# Reading the interface of a minibinder for a TrfB-related protein

The target is a TrfB-related DNA-binding protein from Enterobacterales.

Target sequence: MALPKVSLETWKSLESALKNMQPKTKEFVYDVVVNGKDVSQIAKEEGLSRQTIYEAVWKFATILEKSQREKLVPVYVWLPEDLAERVKKMAEPYQKKEEEN

Starting binder sequence: NEFAGLSEKELRAEIEWSVTFYVSMLAADGISDNEELNEFAEGFWEAVVEYLAIKEEKEAEERKFLFEQMVKVFKEHGIEFYPKALQ

Predicted starting complex, target first:
């Protein structure tokens, strides 16, 4: 039951990647993902459809996910076998292909 | 480095992630009416095509594949998506 939430530091780290987003769009996306503001309230205040806001948040989340993919960190933890497999599934998109040689 | 170089497997993964995210976001805001969900899904499809830079002049099959993946993931979340965009 939660829209994406990011810290202010994370938001600032994405400023370059968000440059192509219109300033007004960045403003209401910031209110949603950093401040946790209600989408319906923003839609009313800005005169926008809720759909416009949801799509903007989705575009932000795509940029965030791509940025996180570029900042991969290894983890070394002990887990029950079932959980280890679930973690491996979650990590699968971030595994790089082996070089062809 | 854009989506132009993605394999079908990679495109499927991007669509699955995107639809799952979008549906989860709508559910978090309590949007469950099927007609309302269809309106959101229709608009979302257009946004996905634009964002993924799917070029109509190049790959009609690629658009069909992406659309079918979106419909499938929506159905997995209990949403019956009625595609007008392909008619």
């Amino acid at each position: 039951m939660a829209l994406p939430k990011v810290s202010l530091e994370t938001w600032k780290s994405l400023e370059s990647a968000l440059k192509n987003m219109q300033p007004k769009t960045k403003e209401f996306v910031y209110d949603v993902v950093v401040n946790g503001k209600d989408v319906s309230q923003i839609a009313k205040e800005e005169g926008l459809s809720r759909q416009t806001i949801y799509e903007a948040v989705w575009k932000f989340a795509t940029i965030l996910e791509k940025s996180q993919r570029e900042k991969l960190v290894p983890v070394y933890v002990w887990l029950p076998e079932d959980l280890a497999e679930r973690v491996k599934k979650m990590a699968e998109p971030y595994q790089k292909k082996e070089e062809e040689n | 480095n854009e989506f132009a170089g993605l394999s079908e497997k990679e495109l499927r993964a991007e669509i699955e992630w995107s639809v799952t995210f979008y549906v989860s976001m709508l559910a978090a805001d309590g949007i469950s009416d099927n007609e309302e969900l269809n309106e959101f899904a229709e608009g979302f499809w257009e946004a996905v095509v634009e964002y993924l830079a799917i070029k109509e002049e190049k790959e009609a099959e690629e658009r069909k594949f992406l659309f079918e993946q979106m419909v499938k993931v929506f159905k997995e979340h209990g949403i019956e998506f009625y595609p007008k965009a392909l008619q």

All structures and binding outcomes here come from a predictive model, not from measurement.

## Around target Y54

The first variant, D29I/F40N, is predicted to bind far more weakly than the starting binder, which remains the incumbent, the best design so far. In that design, binder D29 hydrogen-bonds to target Y54, while binder F40 lies against target R50, Q51 and Y54. With both replaced, the model finds no reliable docking arrangement, and the loss cannot be assigned to either mutation alone.

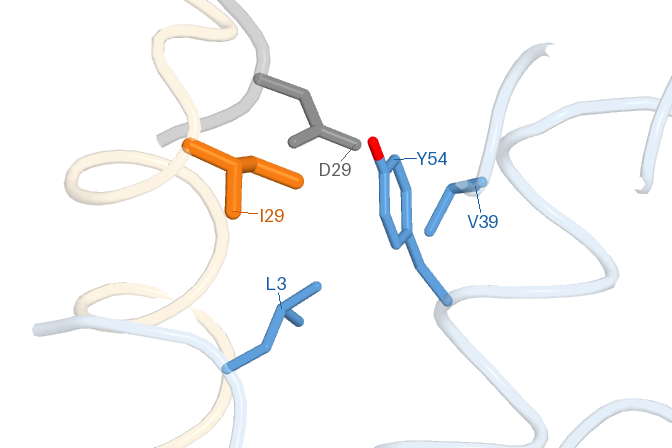
D29I beside target L3, V39 and Y54, with the old side chain gray, the new one orange and target residues blue. The close-ups each come from a single predicted structure, whose polar contacts are dashed; a bond that most other predictions lack is treated as absent in the text.

## The target helix from W58 onward

E14Q/Y51F is predicted to bind more tightly and becomes the incumbent. On the binder's first helix, E14 sits near the similarly negative target E65, whereas neutral Q14 only grazes target T62 and R69. On the second helix, F51 keeps the tyrosine's contacts with target W58 and T62 and adds K59. Reduced repulsion or better packing could explain the gain, but the two mutations are not tested separately.

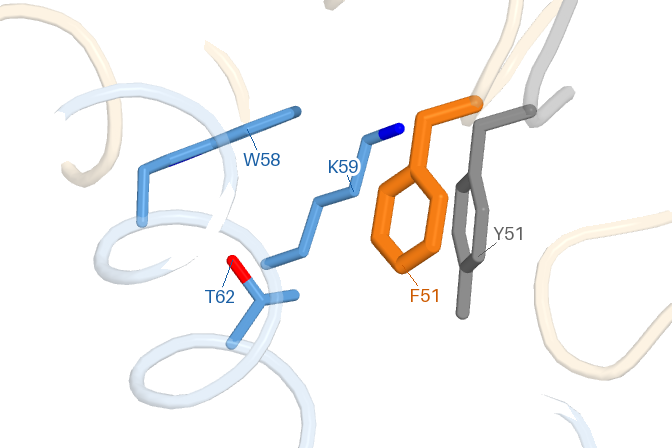
Y51F with target W58, K59 and T62.

With L52F, computed binding goes up again, and the mutation is carried forward. The leucine, on the binder's second helix, makes no consistent contact, but phenylalanine reaches target W58. Binder F3 also gains a contact with target I63. The larger ring probably helps enclose the tryptophan's broad, mostly nonpolar surface.

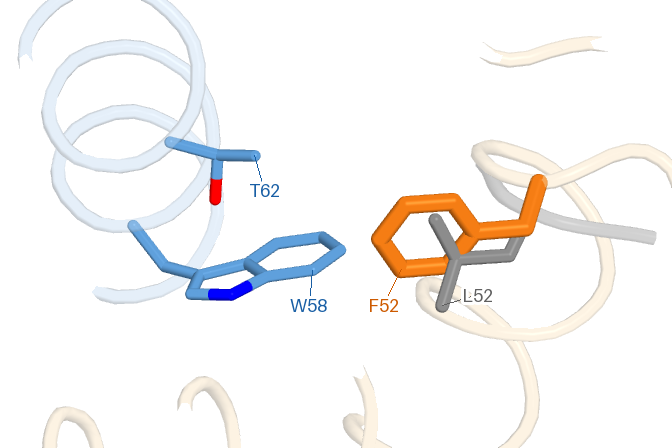
L52F near target W58 and T62.

F44M/F52Y is much less likely to bind, by the model, and is set aside. Both binder phenylalanines touch target W58 in the incumbent; the variant cannot be placed with confidence. Trading a rigid ring for a flexible chain, adding a polar hydroxyl, or both may disturb this cluster.

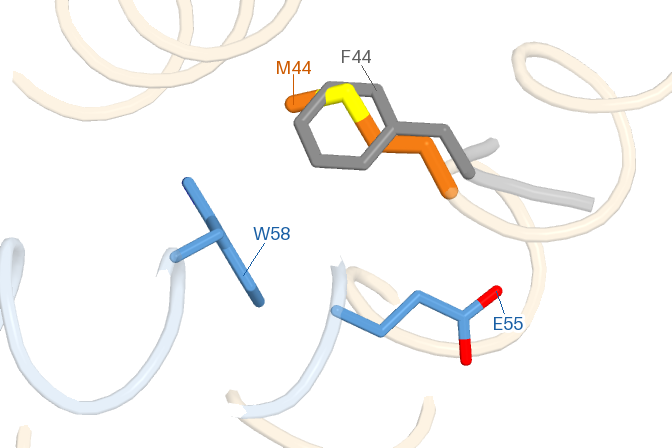
F44M next to target E55 and W58.

E2F, in the binder's N-terminal loop, is computed to be strongly unfavorable. Phenylalanine rests against target K66 just as glutamate does, but binder F3 loses target I63 and K66, and binder F40 loses target R50. The cost seems to arise in other contacts, so looking only at the mutated residue would miss it.

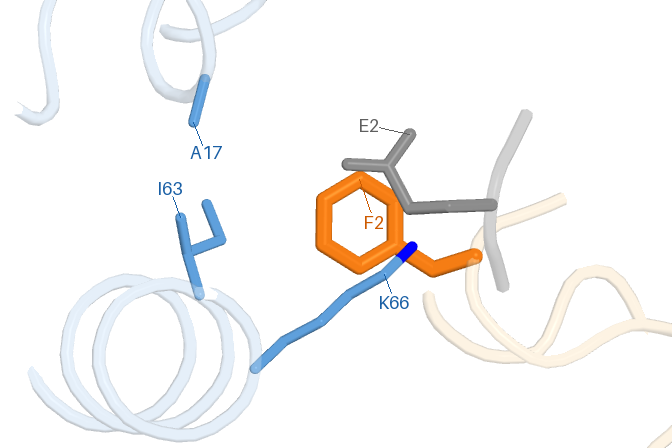
E2F with target A17, I63 and K66.

## The first helix and its neighbors

D29K is predicted to bind more tightly and joins the incumbent. Lysine gives up the hydrogen bond to target Y54 and instead lies against both L3 and Y54 of the target. Its long hydrocarbon stem may suit this patch better than a short carboxylate side chain. The gain comes even though binder M25, I31 and F40 lose contact with target V57, Y54 and R50, respectively.

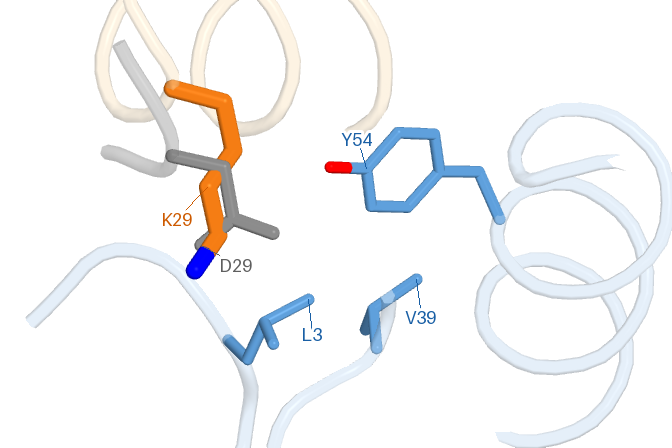
D29K beside target L3, V39 and Y54.

For F21L/E36D, computed binding goes down sharply. In the incumbent, binder F21 nestles among target P4, V57, W58 and A61, and binder E36 forms a salt bridge with target R50. The variant has no dependable bound structure. Both mutations preserve broad chemical character while reducing size, so lost reach at either site is a plausible cause.

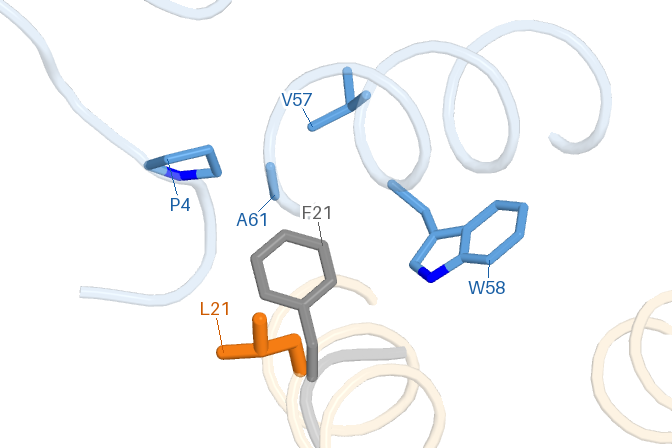
F21L overlaid on the incumbent's pose, with target P4, V57, W58 and A61.

On the neighboring helix, F52Q makes the design far less likely to bind, by the model. Polar glutamine replaces the ring that meets target W58, and no convincing complex emerges. Together with the earlier gain over leucine, this suggests that binder position 52 benefits from a large, flat, nonpolar face.

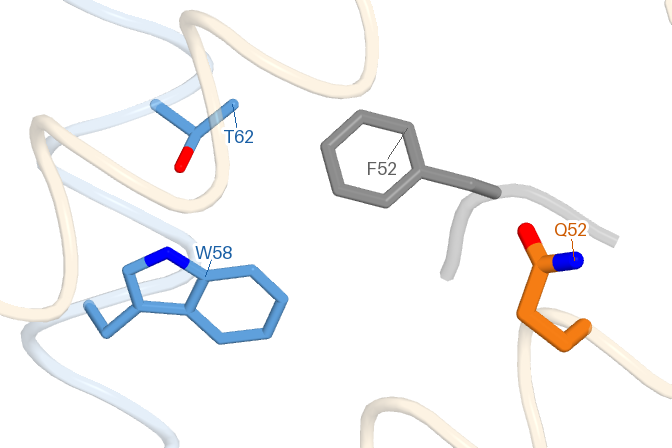
F52Q overlaid on the incumbent's pose, near target W58 and T62.

E2H/K29F is predicted to bind much more weakly. In the current incumbent, binder E2 forms a salt bridge with target K66, which histidine cannot reproduce, and binder K29 lies along target L3 and Y54, where a rigid ring may fit poorly. Without a trustworthy structure for this double mutant, either explanation remains open.

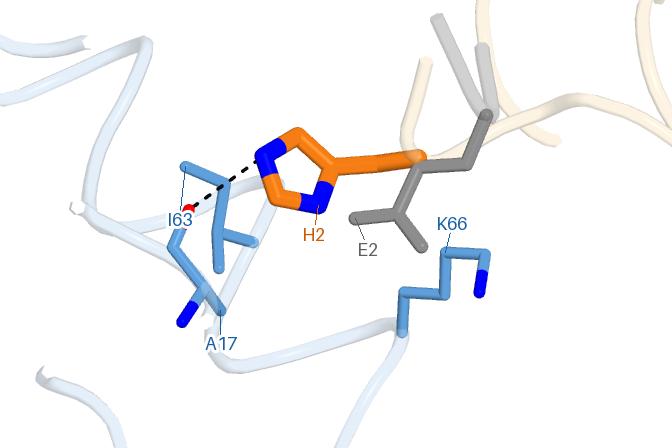
E2H with target A17, I63 and K66.

K29S is computed to be unfavorable, so lysine stays. Serine restores a hydrogen bond to target Y54 but does not reach target L3. Elsewhere, binder M25 and F51 gain contacts while binder F3 and A47 lose some. Both aspartate and serine make the hydrogen bond and both fare worse than lysine, suggesting that flexible reach matters more here.

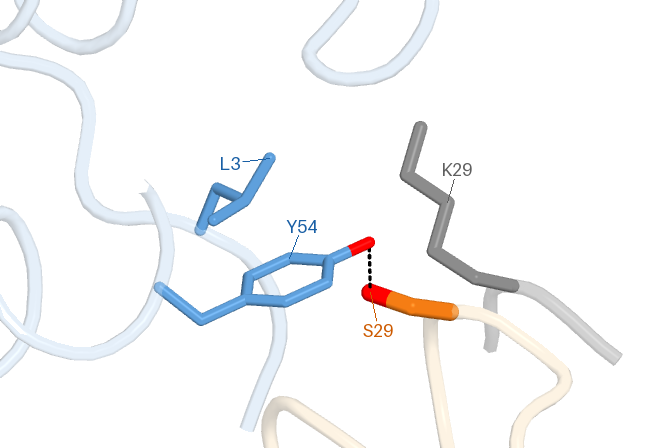
K29S beside target L3 and Y54.

## Contacts along target Q51 to K66

With E39A/F44M, computed binding drops steeply, and the binder's placement becomes uncertain. In the incumbent, binder E39 is linked to target Q51 by a backbone hydrogen bond, and binder F44 touches target W58. F44M has now appeared in two unfavorable pairs, which casts suspicion on it without isolating its effect.

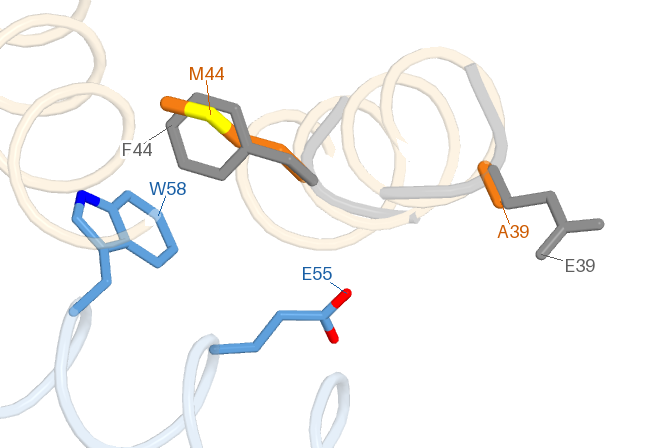
E39A/F44M overlaid on the incumbent's pose, with target E55 and W58.

F40V, on the binder's second helix, is predicted to bind far more weakly. The incumbent's phenylalanine spans target Q51 and Y54, whereas the valine variant yields no reliable complex. Valine is probably too short to cover that surface, and its branching near the backbone also suits helices less well.

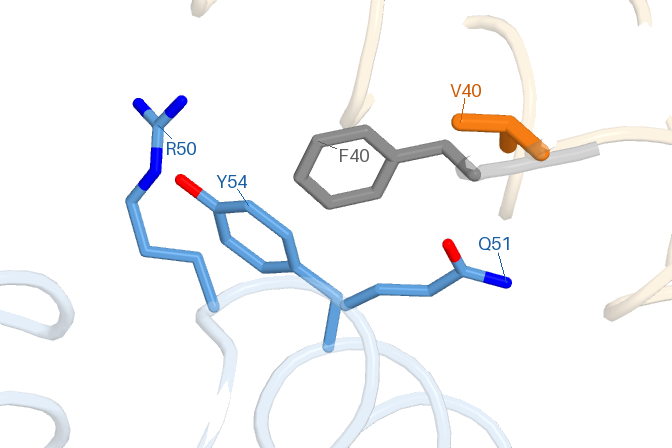
F40V with target R50, Q51 and Y54.

Y22Q, on the first helix, also sends computed binding far down. Binder Y22 contacts target Y54, E55 and W58, bridging two aromatic side chains. Glutamine can still form hydrogen bonds, yet the model no longer settles on an arrangement, which suggests that the ring's broad surface is what matters.

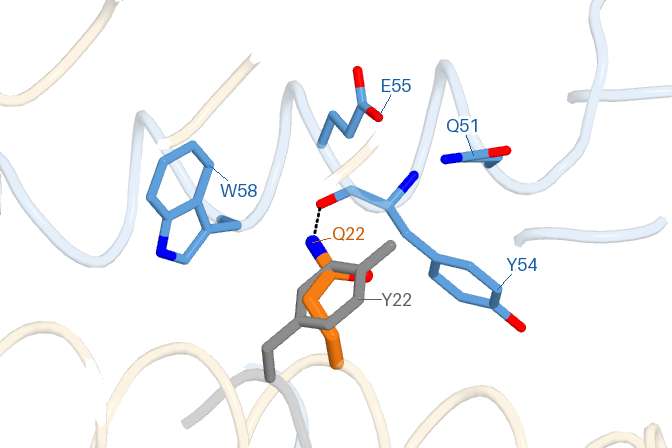
Y22Q among target Q51, Y54, E55 and W58.

By the model, F3W/E39T is much less likely to bind. Binder F3 reaches from the N-terminal loop to target T62, I63 and K66, where tryptophan may be too bulky. Threonine at binder position 39 might instead unsettle the helix near target Q51. The predicted complex is too uncertain to distinguish these possibilities.

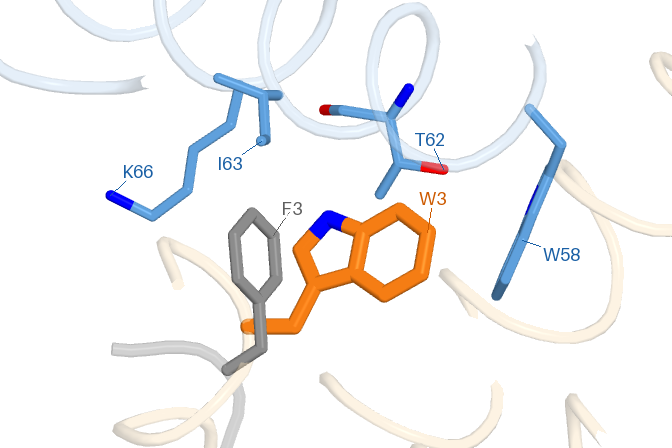
F3W overlaid on the incumbent's pose, with target W58, T62, I63 and K66.

Y22T/A28T is computed to be highly unfavorable and gives no credible docked structure. Binder A28 only brushes target A2, while binder Y22 lies across target Y54, E55 and W58. Losing that ring is the likelier cause, given Y22Q, although A28T may contribute.

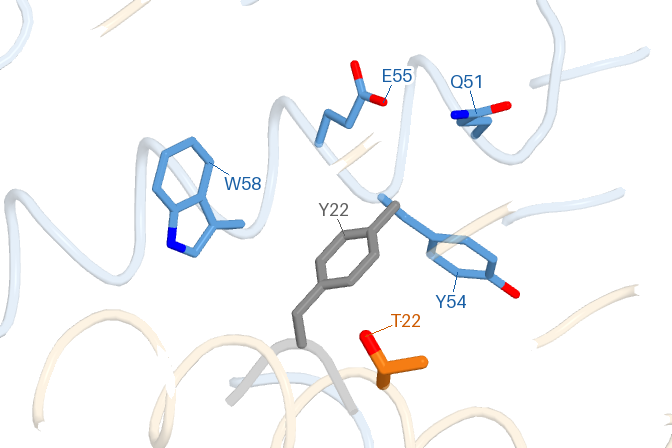
Y22T overlaid on the incumbent's pose, with target Q51, Y54, E55 and W58.

F44Y is predicted to bind far more weakly, though it adds only a hydroxyl. Both the old and new rings rest against target W58, so the contacts do not explain the result. One possibility is that the hydroxyl is buried without a hydrogen-bonding partner.

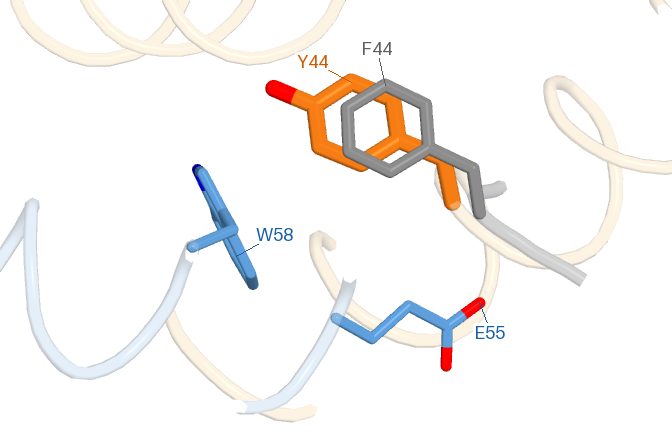
F44Y next to target E55 and W58.

## The whole interface

The best design overall carries E14Q/D29K/Y51F/L52F. It is predicted to bind much more tightly than the start, with a confidently modelled interface.

Final binder sequence: NEFAGLSEKELRAQIEWSVTFYVSMLAAKGISDNEELNEFAEGFWEAVVEFFAIKEEKEAEERKFLFEQMVKVFKEHGIEFYPKALQ

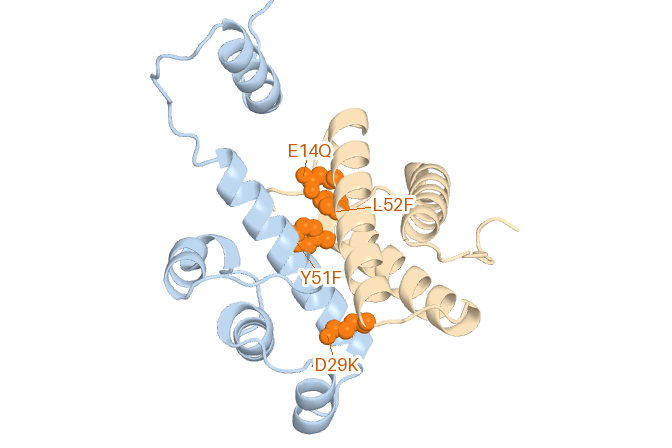
The final complex, with the target pale blue, the binder pale orange and side chains that differ from the start as orange spheres.

The predictions favor a binder that surrounds target W58 and Y54 with aromatic and nonpolar side chains. Binder F21, Y22, F44, A47, V48, F51 and F52 gather around target W58, and binder S18 hydrogen-bonds to it. Binder Y22, M25, L26 and F40 cover target Y54, helped by a long, flexible lysine at 29 that also reaches target L3. Single mutations give the clearest support for tyrosine at 22, lysine at 29 and phenylalanine at 40, 44 and 52.

Around this core, the favored design sets binder F3 and W17 against the target helix near T62, pairs binder E2 and E36 with target K66 and R50, and has neutral glutamine at binder position 14. The predictions argue against replacing core rings with smaller or polar side chains, adding a hydroxyl at 44, using a short polar residue at 29, or exchanging the glutamate at 2 for phenylalanine.